Substitutions in a minibinder for a Bacillota NAD(FAD)-dependent dehydrogenase

The surface this binder covers, on an NAD(FAD)-dependent dehydrogenase from Bacillota, combines strands bearing a run of threonines with a hydrophobic helical patch and several lysines and arginines. The binder has 90 residues and meets this surface mainly through helices 1 and 4.

Target sequence: MNEEKSVTCIVCPRGCRIKVSIKGGEIIRISGNLCKRGADYARSEVTQPMRVLTTTVRLEDGHLLPVKTARPIPKELLFEAVRELSGVRVKGPIEIGQVVYSNVAGTGVDVVATRSWN

Starting binder sequence: SDEEDYGKYLFLAYLNAFDSPEEKVKAIKGFRKEYPKEYKILAKAAKKSKEFREALLEPFRLDLEYNNPDTSPKEIKKEVKLLDSIVMNS

Every structure and binding effect here is computed, not measured in a laboratory. Each design makes one substitution in the incumbent, the best binder so far, and is compared with it.

1. What would you expect p.Leu10Ile, in helix 1, to do to binding? Result: Probably nothing; the prediction is about the same. The binder's Leu10 rests against the target's Phe79, whereas isoleucine finds no lasting partner, which suggests this contact is dispensable. The binder's Asp19 also comes near the target's like-charged Glu45. The starting binder remains the incumbent.

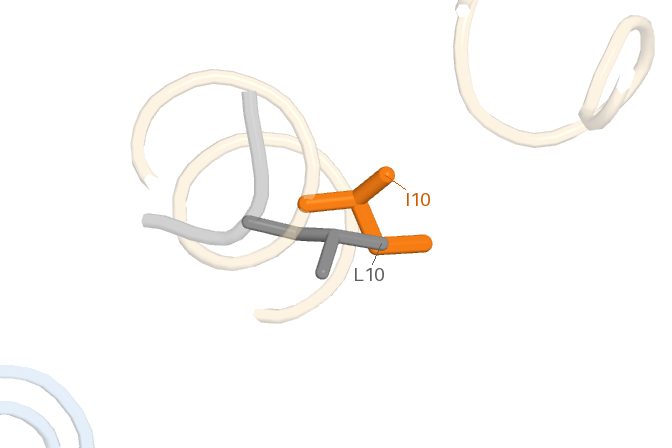
The p.Leu10Ile site, with the old side chain gray and the new one orange; target residues, blue in close-ups, are too distant to appear here. Here and below, any dashes link polar atoms that lie close in one sampled model; some don't hold up in repeat predictions, and the text doesn't count them.

2. Could p.Tyr66Arg, in helix 4, weaken the interaction? Result: Yes, it is predicted to weaken it greatly. The binder's Tyr66 lies against the target's Val52 and Lys68. With arginine, the binder cannot be placed reliably, so its contacts are unknown. A positive charge may be unwelcome beside that lysine. Tyrosine stays.

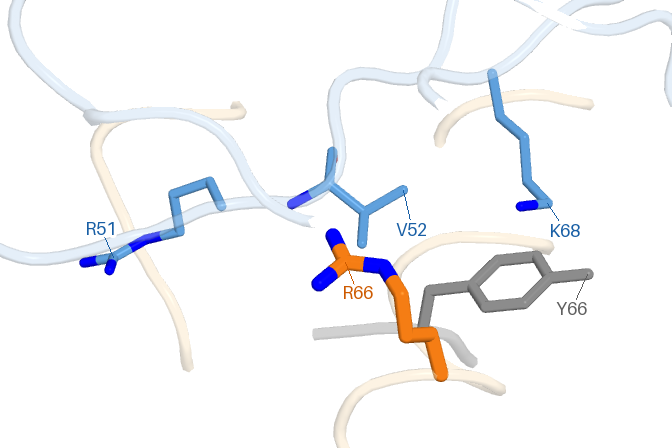
The p.Tyr66Arg variant laid onto the incumbent's pose, with the target's Arg51, Val52 and Lys68.

3. How would binding shift if helix 1 took on p.Asp5Thr? Result: It is expected to weaken sharply. The binder's Asp5 forms a salt bridge with the target's Arg58, while neutral threonine offers only a hydrogen bond. Aspartate's particular combination of charge and shape may be what suits this spot, and it is retained.

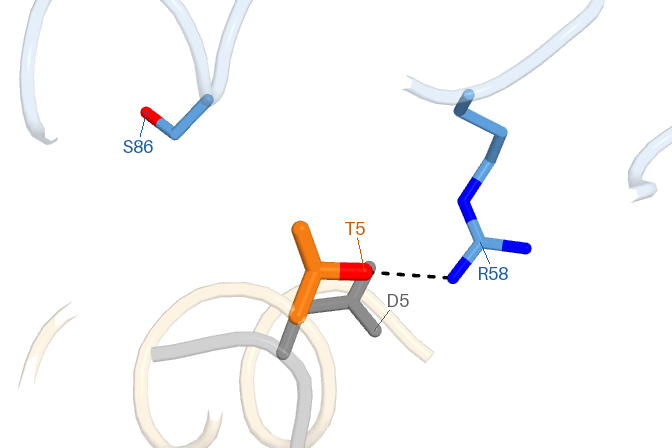
The p.Asp5Thr site with the target's Arg58 and Ser86.

4. What, if anything, should p.Glu51Phe in helix 4 do to binding? Result: Weaken it, according to the prediction. The binder's Glu51 touches the target's His63 and hydrogen-bonds to the backbone of its Leu64. Phenylalanine's side chain cannot make that bond and holds no steady contact. New packing by the binder's Phe52 and Pro59 apparently does not compensate, and the incumbent stands.

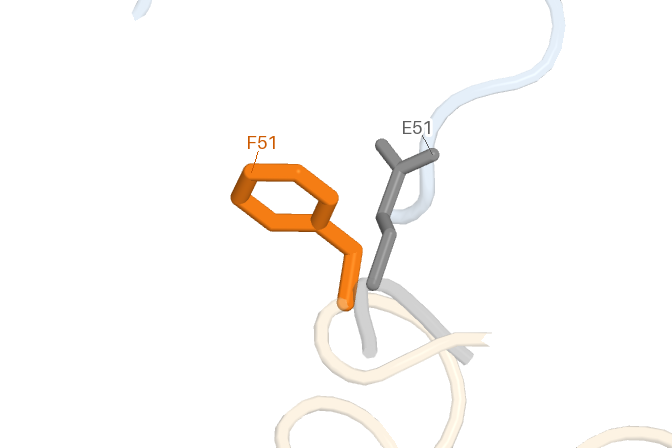
The p.Glu51Phe site, with no target residue near enough to draw.

5. Might p.Pro59Tyr, in helix 4, loosen the interaction? Result: Yes, predicted binding is far weaker. The binder's Pro59 nestles against the target's Thr54 and Thr55, and its backbone hydrogen-bonds to the former. Tyrosine yields no trustworthy arrangement of the complex, perhaps because its large ring cannot fit so close to the strand. Proline stays.

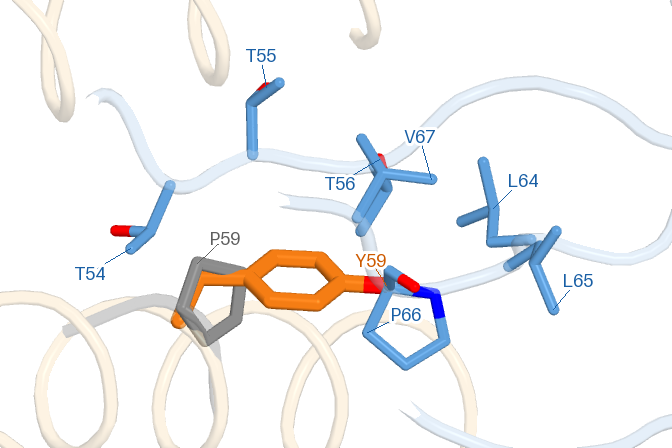
The p.Pro59Tyr variant laid onto the incumbent's pose, with the target's Thr54 to Thr56 and Leu64 to Val67.

6. How would binding respond to p.Pro59Leu at the same position? Result: It is predicted to weaken greatly. Where proline fits against the target's threonines, leucine leaves the binder's placement uncertain. An aliphatic side chain thus fares as poorly as an aromatic one, pointing to bulk as a possible cause. The incumbent is unchanged.

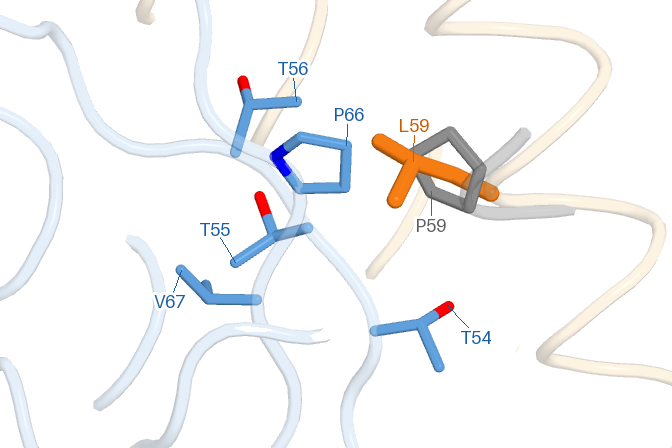
The p.Pro59Leu site with the target's Thr54, Thr55, Thr56, Pro66 and Val67.

7. What would you expect from p.Asn16Phe in helix 1? Result: Little change in computed binding. The binder's Asn16 touches the target's Leu78 and hydrogen-bonds through its backbone to the target's Arg51. Phenylalanine drops that bond but spreads across the target's Leu53, Leu78 and Val82. The pose shifts, and the added hydrophobic packing may simply offset the contacts lost. Asparagine is kept.

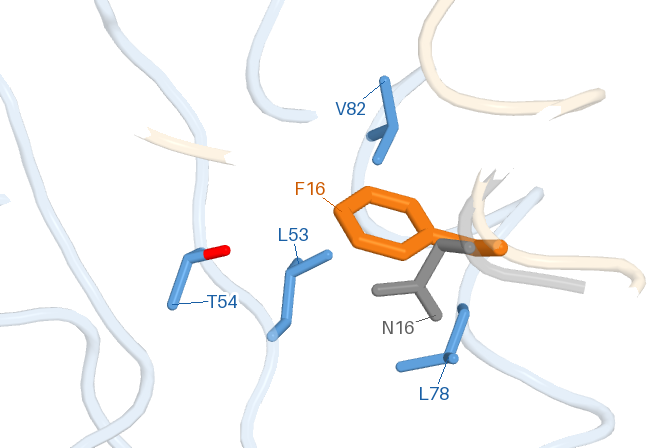
The p.Asn16Phe site with the target's Leu53, Thr54, Leu78 and Val82.

8. Could p.Lys8Met, in helix 1, weaken the interaction? Result: Unlikely; it is predicted to strengthen it. The binder's Lys8 hydrogen-bonds to the target's Thr56 and touches its Leu64. Methionine lies against the target's Arg58 and Leu64, plausibly benefiting from being uncharged beside an arginine. The pose shifts, and the binder's Glu4 and Asp5 gain salt bridges to the target's Arg58 and Arg89, respectively, while the binder's Ala17 and Glu51 lose hydrogen bonds. This design becomes the incumbent.

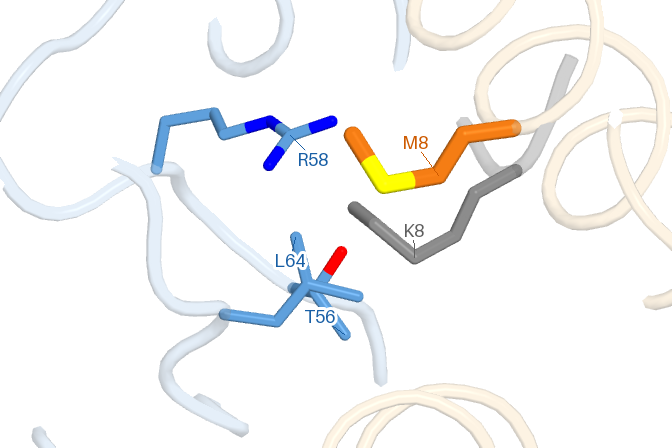
The p.Lys8Met site with the target's Thr56, Arg58 and Leu64.

9. How would binding shift with p.Leu83Val in helix 5? Result: It is expected to weaken. Neither side chain holds a contact with the target, and the binder's Asn16 even gains one with the target's Leu78, so the contacts do not explain the decline. Valine, smaller and less suited to helices, might support the fold less well. Leucine stays.

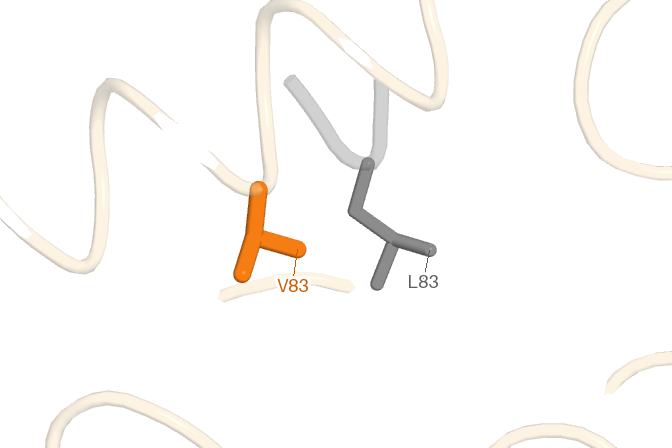
The p.Leu83Val site, with no target residue within drawing range.

10. What might p.Leu42Met, in helix 3, do to binding? Result: Strengthen it, by prediction. Neither residue makes steady contact with the target, yet the pose shifts. The binder's Tyr9 gains packing against the target's Thr56 and Ser86 while leaving its Arg83, and the binder's Ala13 meets the target's Val82. The salt bridges gained in design 8 disappear. The benefit is presumably indirect, perhaps from repacking within the binder. The incumbent now carries Met8 and Met42.

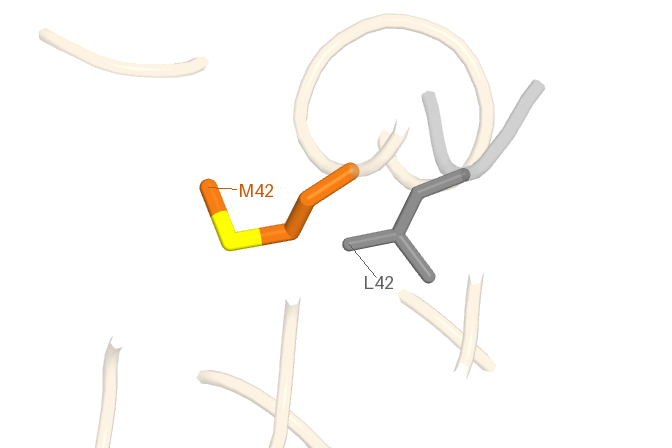
The p.Leu42Met site, with no target residue close enough to show.

11. Could p.Asp63Gln, in helix 4, weaken binding? Result: Yes, the predicted loss is large. The binder's Asp63 only grazes the target's Thr54, whereas the longer, neutral glutamine packs against it. That added contact does not explain the loss, though aspartate's shortness or charge may matter here. The substitution is dropped.

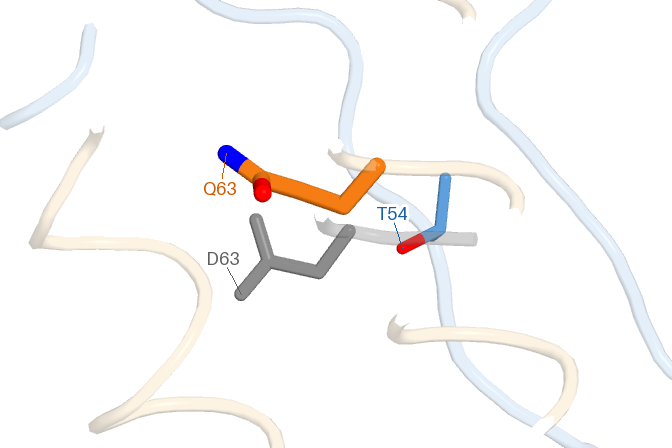
The p.Asp63Gln site beside the target's Thr54.

12. How would binding change if helix 1 took on p.Asp5Glu? Result: It is predicted to weaken sharply. Both acids form a salt bridge with the target's Arg58. However, the binder's Met8, Ala13 and Asn16 lose contacts with the target's Leu64, Val82 and Thr54, respectively. Glutamate's extra methylene may disturb how the helix sits, suggesting that charge alone is insufficient. Aspartate stays.

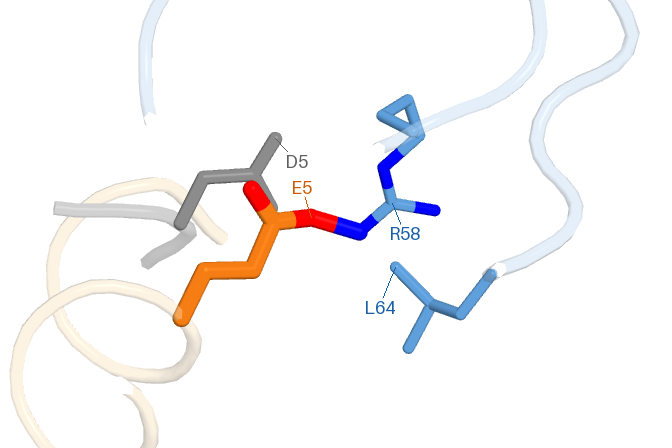
The p.Asp5Glu site with the target's Arg58 and Leu64.

13. What would you expect p.Pro59Ala, in helix 4, to do? Result: Probably nothing; computed binding is similar. Alanine preserves proline's backbone hydrogen bond to the target's Thr54 and its packing against the target's Thr55, though it no longer packs against the threonines on either side. Set beside tyrosine and leucine, this suggests that small size matters more than proline's ring. The incumbent keeps proline.

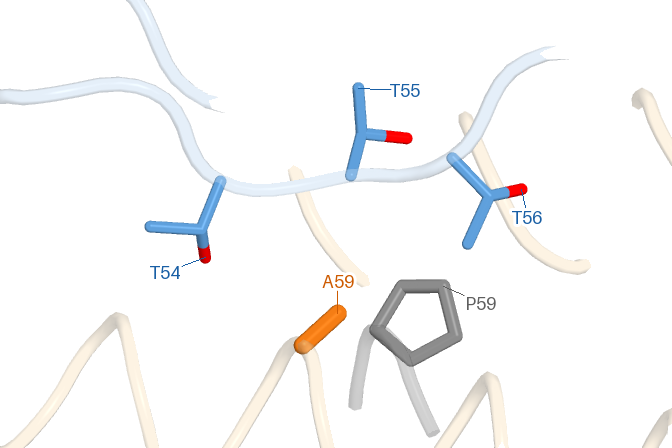
The p.Pro59Ala site with the target's Thr54, Thr55 and Thr56.

14. Might p.Ala17Ser, in helix 1, weaken the interaction? Result: Unlikely; it is expected to stay similar. Both residues touch the target's Lys75 and hydrogen-bond to it through their backbone, which may be why another small side chain is tolerated. Alanine's backbone bond to the target's Arg51 is lost, and the binder's Tyr14 leaves the target's Phe79, at no evident cost. Alanine is retained.

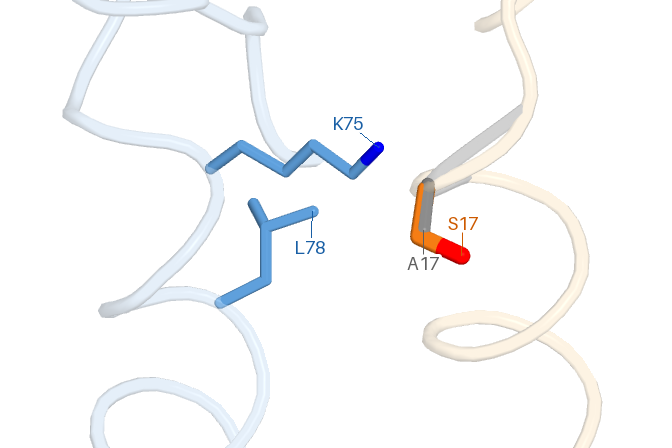
The p.Ala17Ser site with the target's Lys75 and Leu78.

15. How would binding respond to p.Leu62Tyr in helix 4? Result: Modelled binding becomes much weaker. Leucine and tyrosine both lie against the target's Thr54 and Thr114, and the binder's Asp2 even gains a salt bridge with the target's Arg89. The contacts leave the outcome unexplained, although a larger, more polar ring may fit less comfortably. Leucine stays.

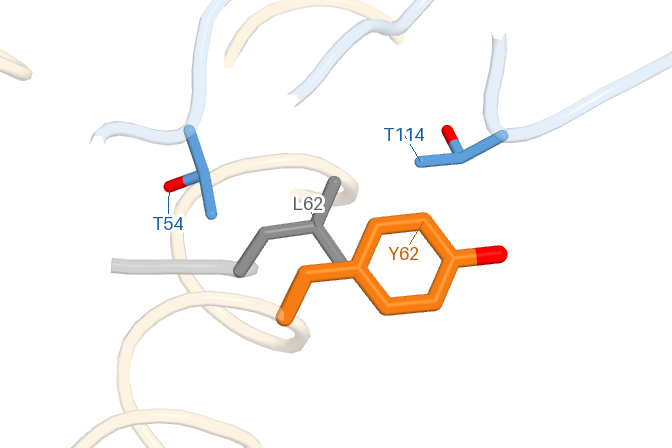
The p.Leu62Tyr site with the target's Thr54 and Thr114.

16. What, if anything, should p.Asn67Phe in helix 4 do? Result: It is predicted to weaken binding greatly. The binder's Asn67 touches the target's Arg51 and Val52 and hydrogen-bonds to that valine's backbone. Phenylalanine keeps only the arginine contact, and the binder's Asn16 and Tyr66 also lose contacts. The amide may anchor this end of the interface, and the incumbent keeps it.

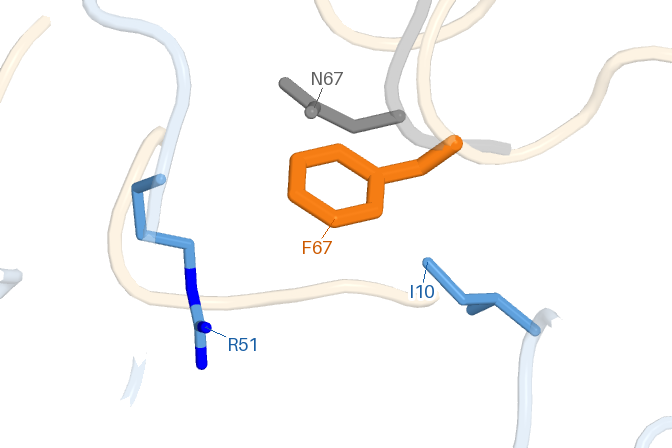
The p.Asn67Phe site with the target's Ile10 and Arg51.

17. Could p.Tyr9Arg, in helix 1, weaken the interaction? Result: Unlikely; the prediction is stronger binding. The binder's Tyr9 rests on the target's Thr56, Val82 and Ser86. Arginine keeps the valine contact and hydrogen-bonds to both the side chain and backbone of that threonine. These bonds, with a new salt bridge from the binder's Asp2 to the target's Arg89, plausibly outweigh the contacts lost elsewhere. Arg9 joins Met8 and Met42 in the incumbent.

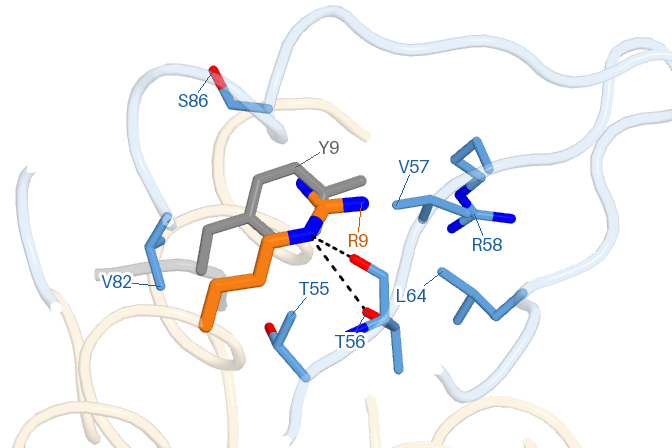
The p.Tyr9Arg site with nearby target residues, including Thr56, Arg58, Val82 and Ser86.

18. How would binding shift if helix 4 took on p.Tyr66Glu? Result: It is expected to stay about level. Like tyrosine, glutamate lies against the target's Val52 and Lys68, and it adds a salt bridge to the lysine. The binder's Glu58 also pairs with the target's Arg115. Favorable charge may compensate for the missing ring, consistent with arginine's poor showing here. Tyrosine stays.

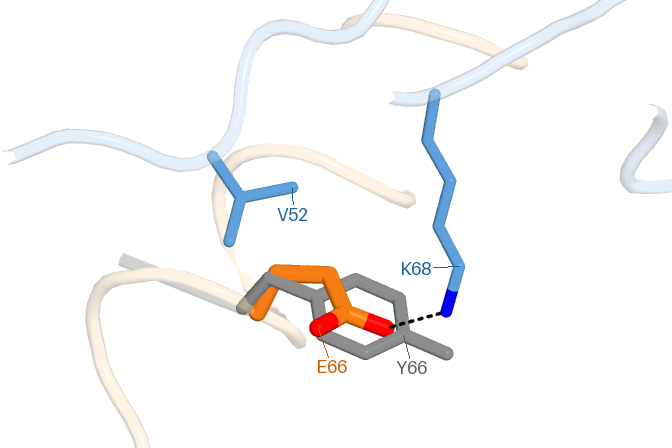
The p.Tyr66Glu site with the target's Val52 and Lys68.

19. What would you expect p.Asp5Val, in helix 1, to do to binding? Result: Weaken it, according to the prediction. Valine trades aspartate's salt bridge with the target's Arg58 for packing against the target's Leu64. The binder's Asp2 switches from the target's Arg89 to Arg58, which may explain why the loss is milder than with threonine or glutamate. The incumbent stands.

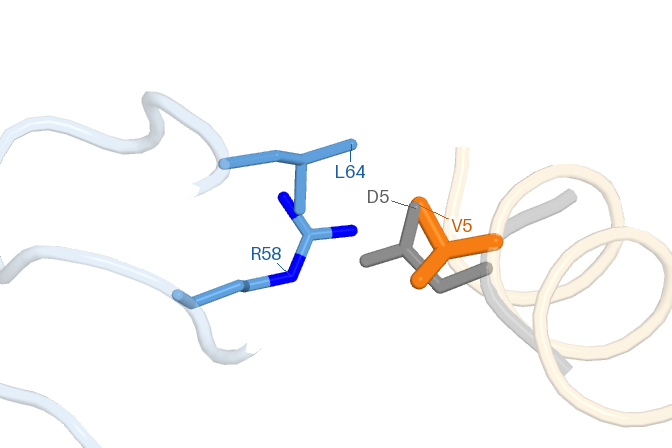
The p.Asp5Val site with the target's Arg58 and Leu64.

The best design of the series carries p.Lys8Met, p.Tyr9Arg and p.Leu42Met. It is predicted to bind far better than the starting binder, and its interface is modelled with confidence.

Final binder sequence: SDEEDYGMRLFLAYLNAFDSPEEKVKAIKGFRKEYPKEYKIMAKAAKKSKEFREALLEPFRLDLEYNNPDTSPKEIKKEVKLLDSIVMNS

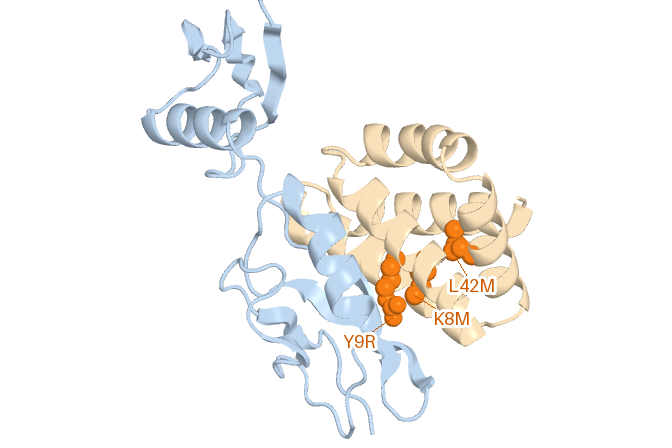
The whole final complex, with the target pale blue, the binder pale orange, and the binder's Met8, Arg9 and Met42 side chains as orange spheres.

What does this target want from a binder? Along helix 1, the predictions favor a short acid, aspartate, at position 5 facing the target's Arg58; uncharged methionine at position 8 against its Thr56 and Leu64; and arginine at position 9 donating hydrogen bonds to its Thr56. Binder positions 10, 16 and 17 cover the target's helical patch and each tolerate the alternative tried.

Along helix 4, the predictions favor a small residue, proline or alanine, at position 59 against the target's threonines, leucine at 62, aspartate at 63, and asparagine at 67 bonding to the backbone of the target's Val52. Position 66 accepts tyrosine or glutamate beside the target's Lys68, and position 51 does better with glutamate than phenylalanine. Away from the interface, methionine at 42 and leucine at 83 are preferred.

The substitutions to avoid most, with the largest predicted losses, are bulky residues at 59, tyrosine at 62, glutamine at 63, arginine at 66, phenylalanine at 67, and threonine or even glutamate in place of the binder's Asp5.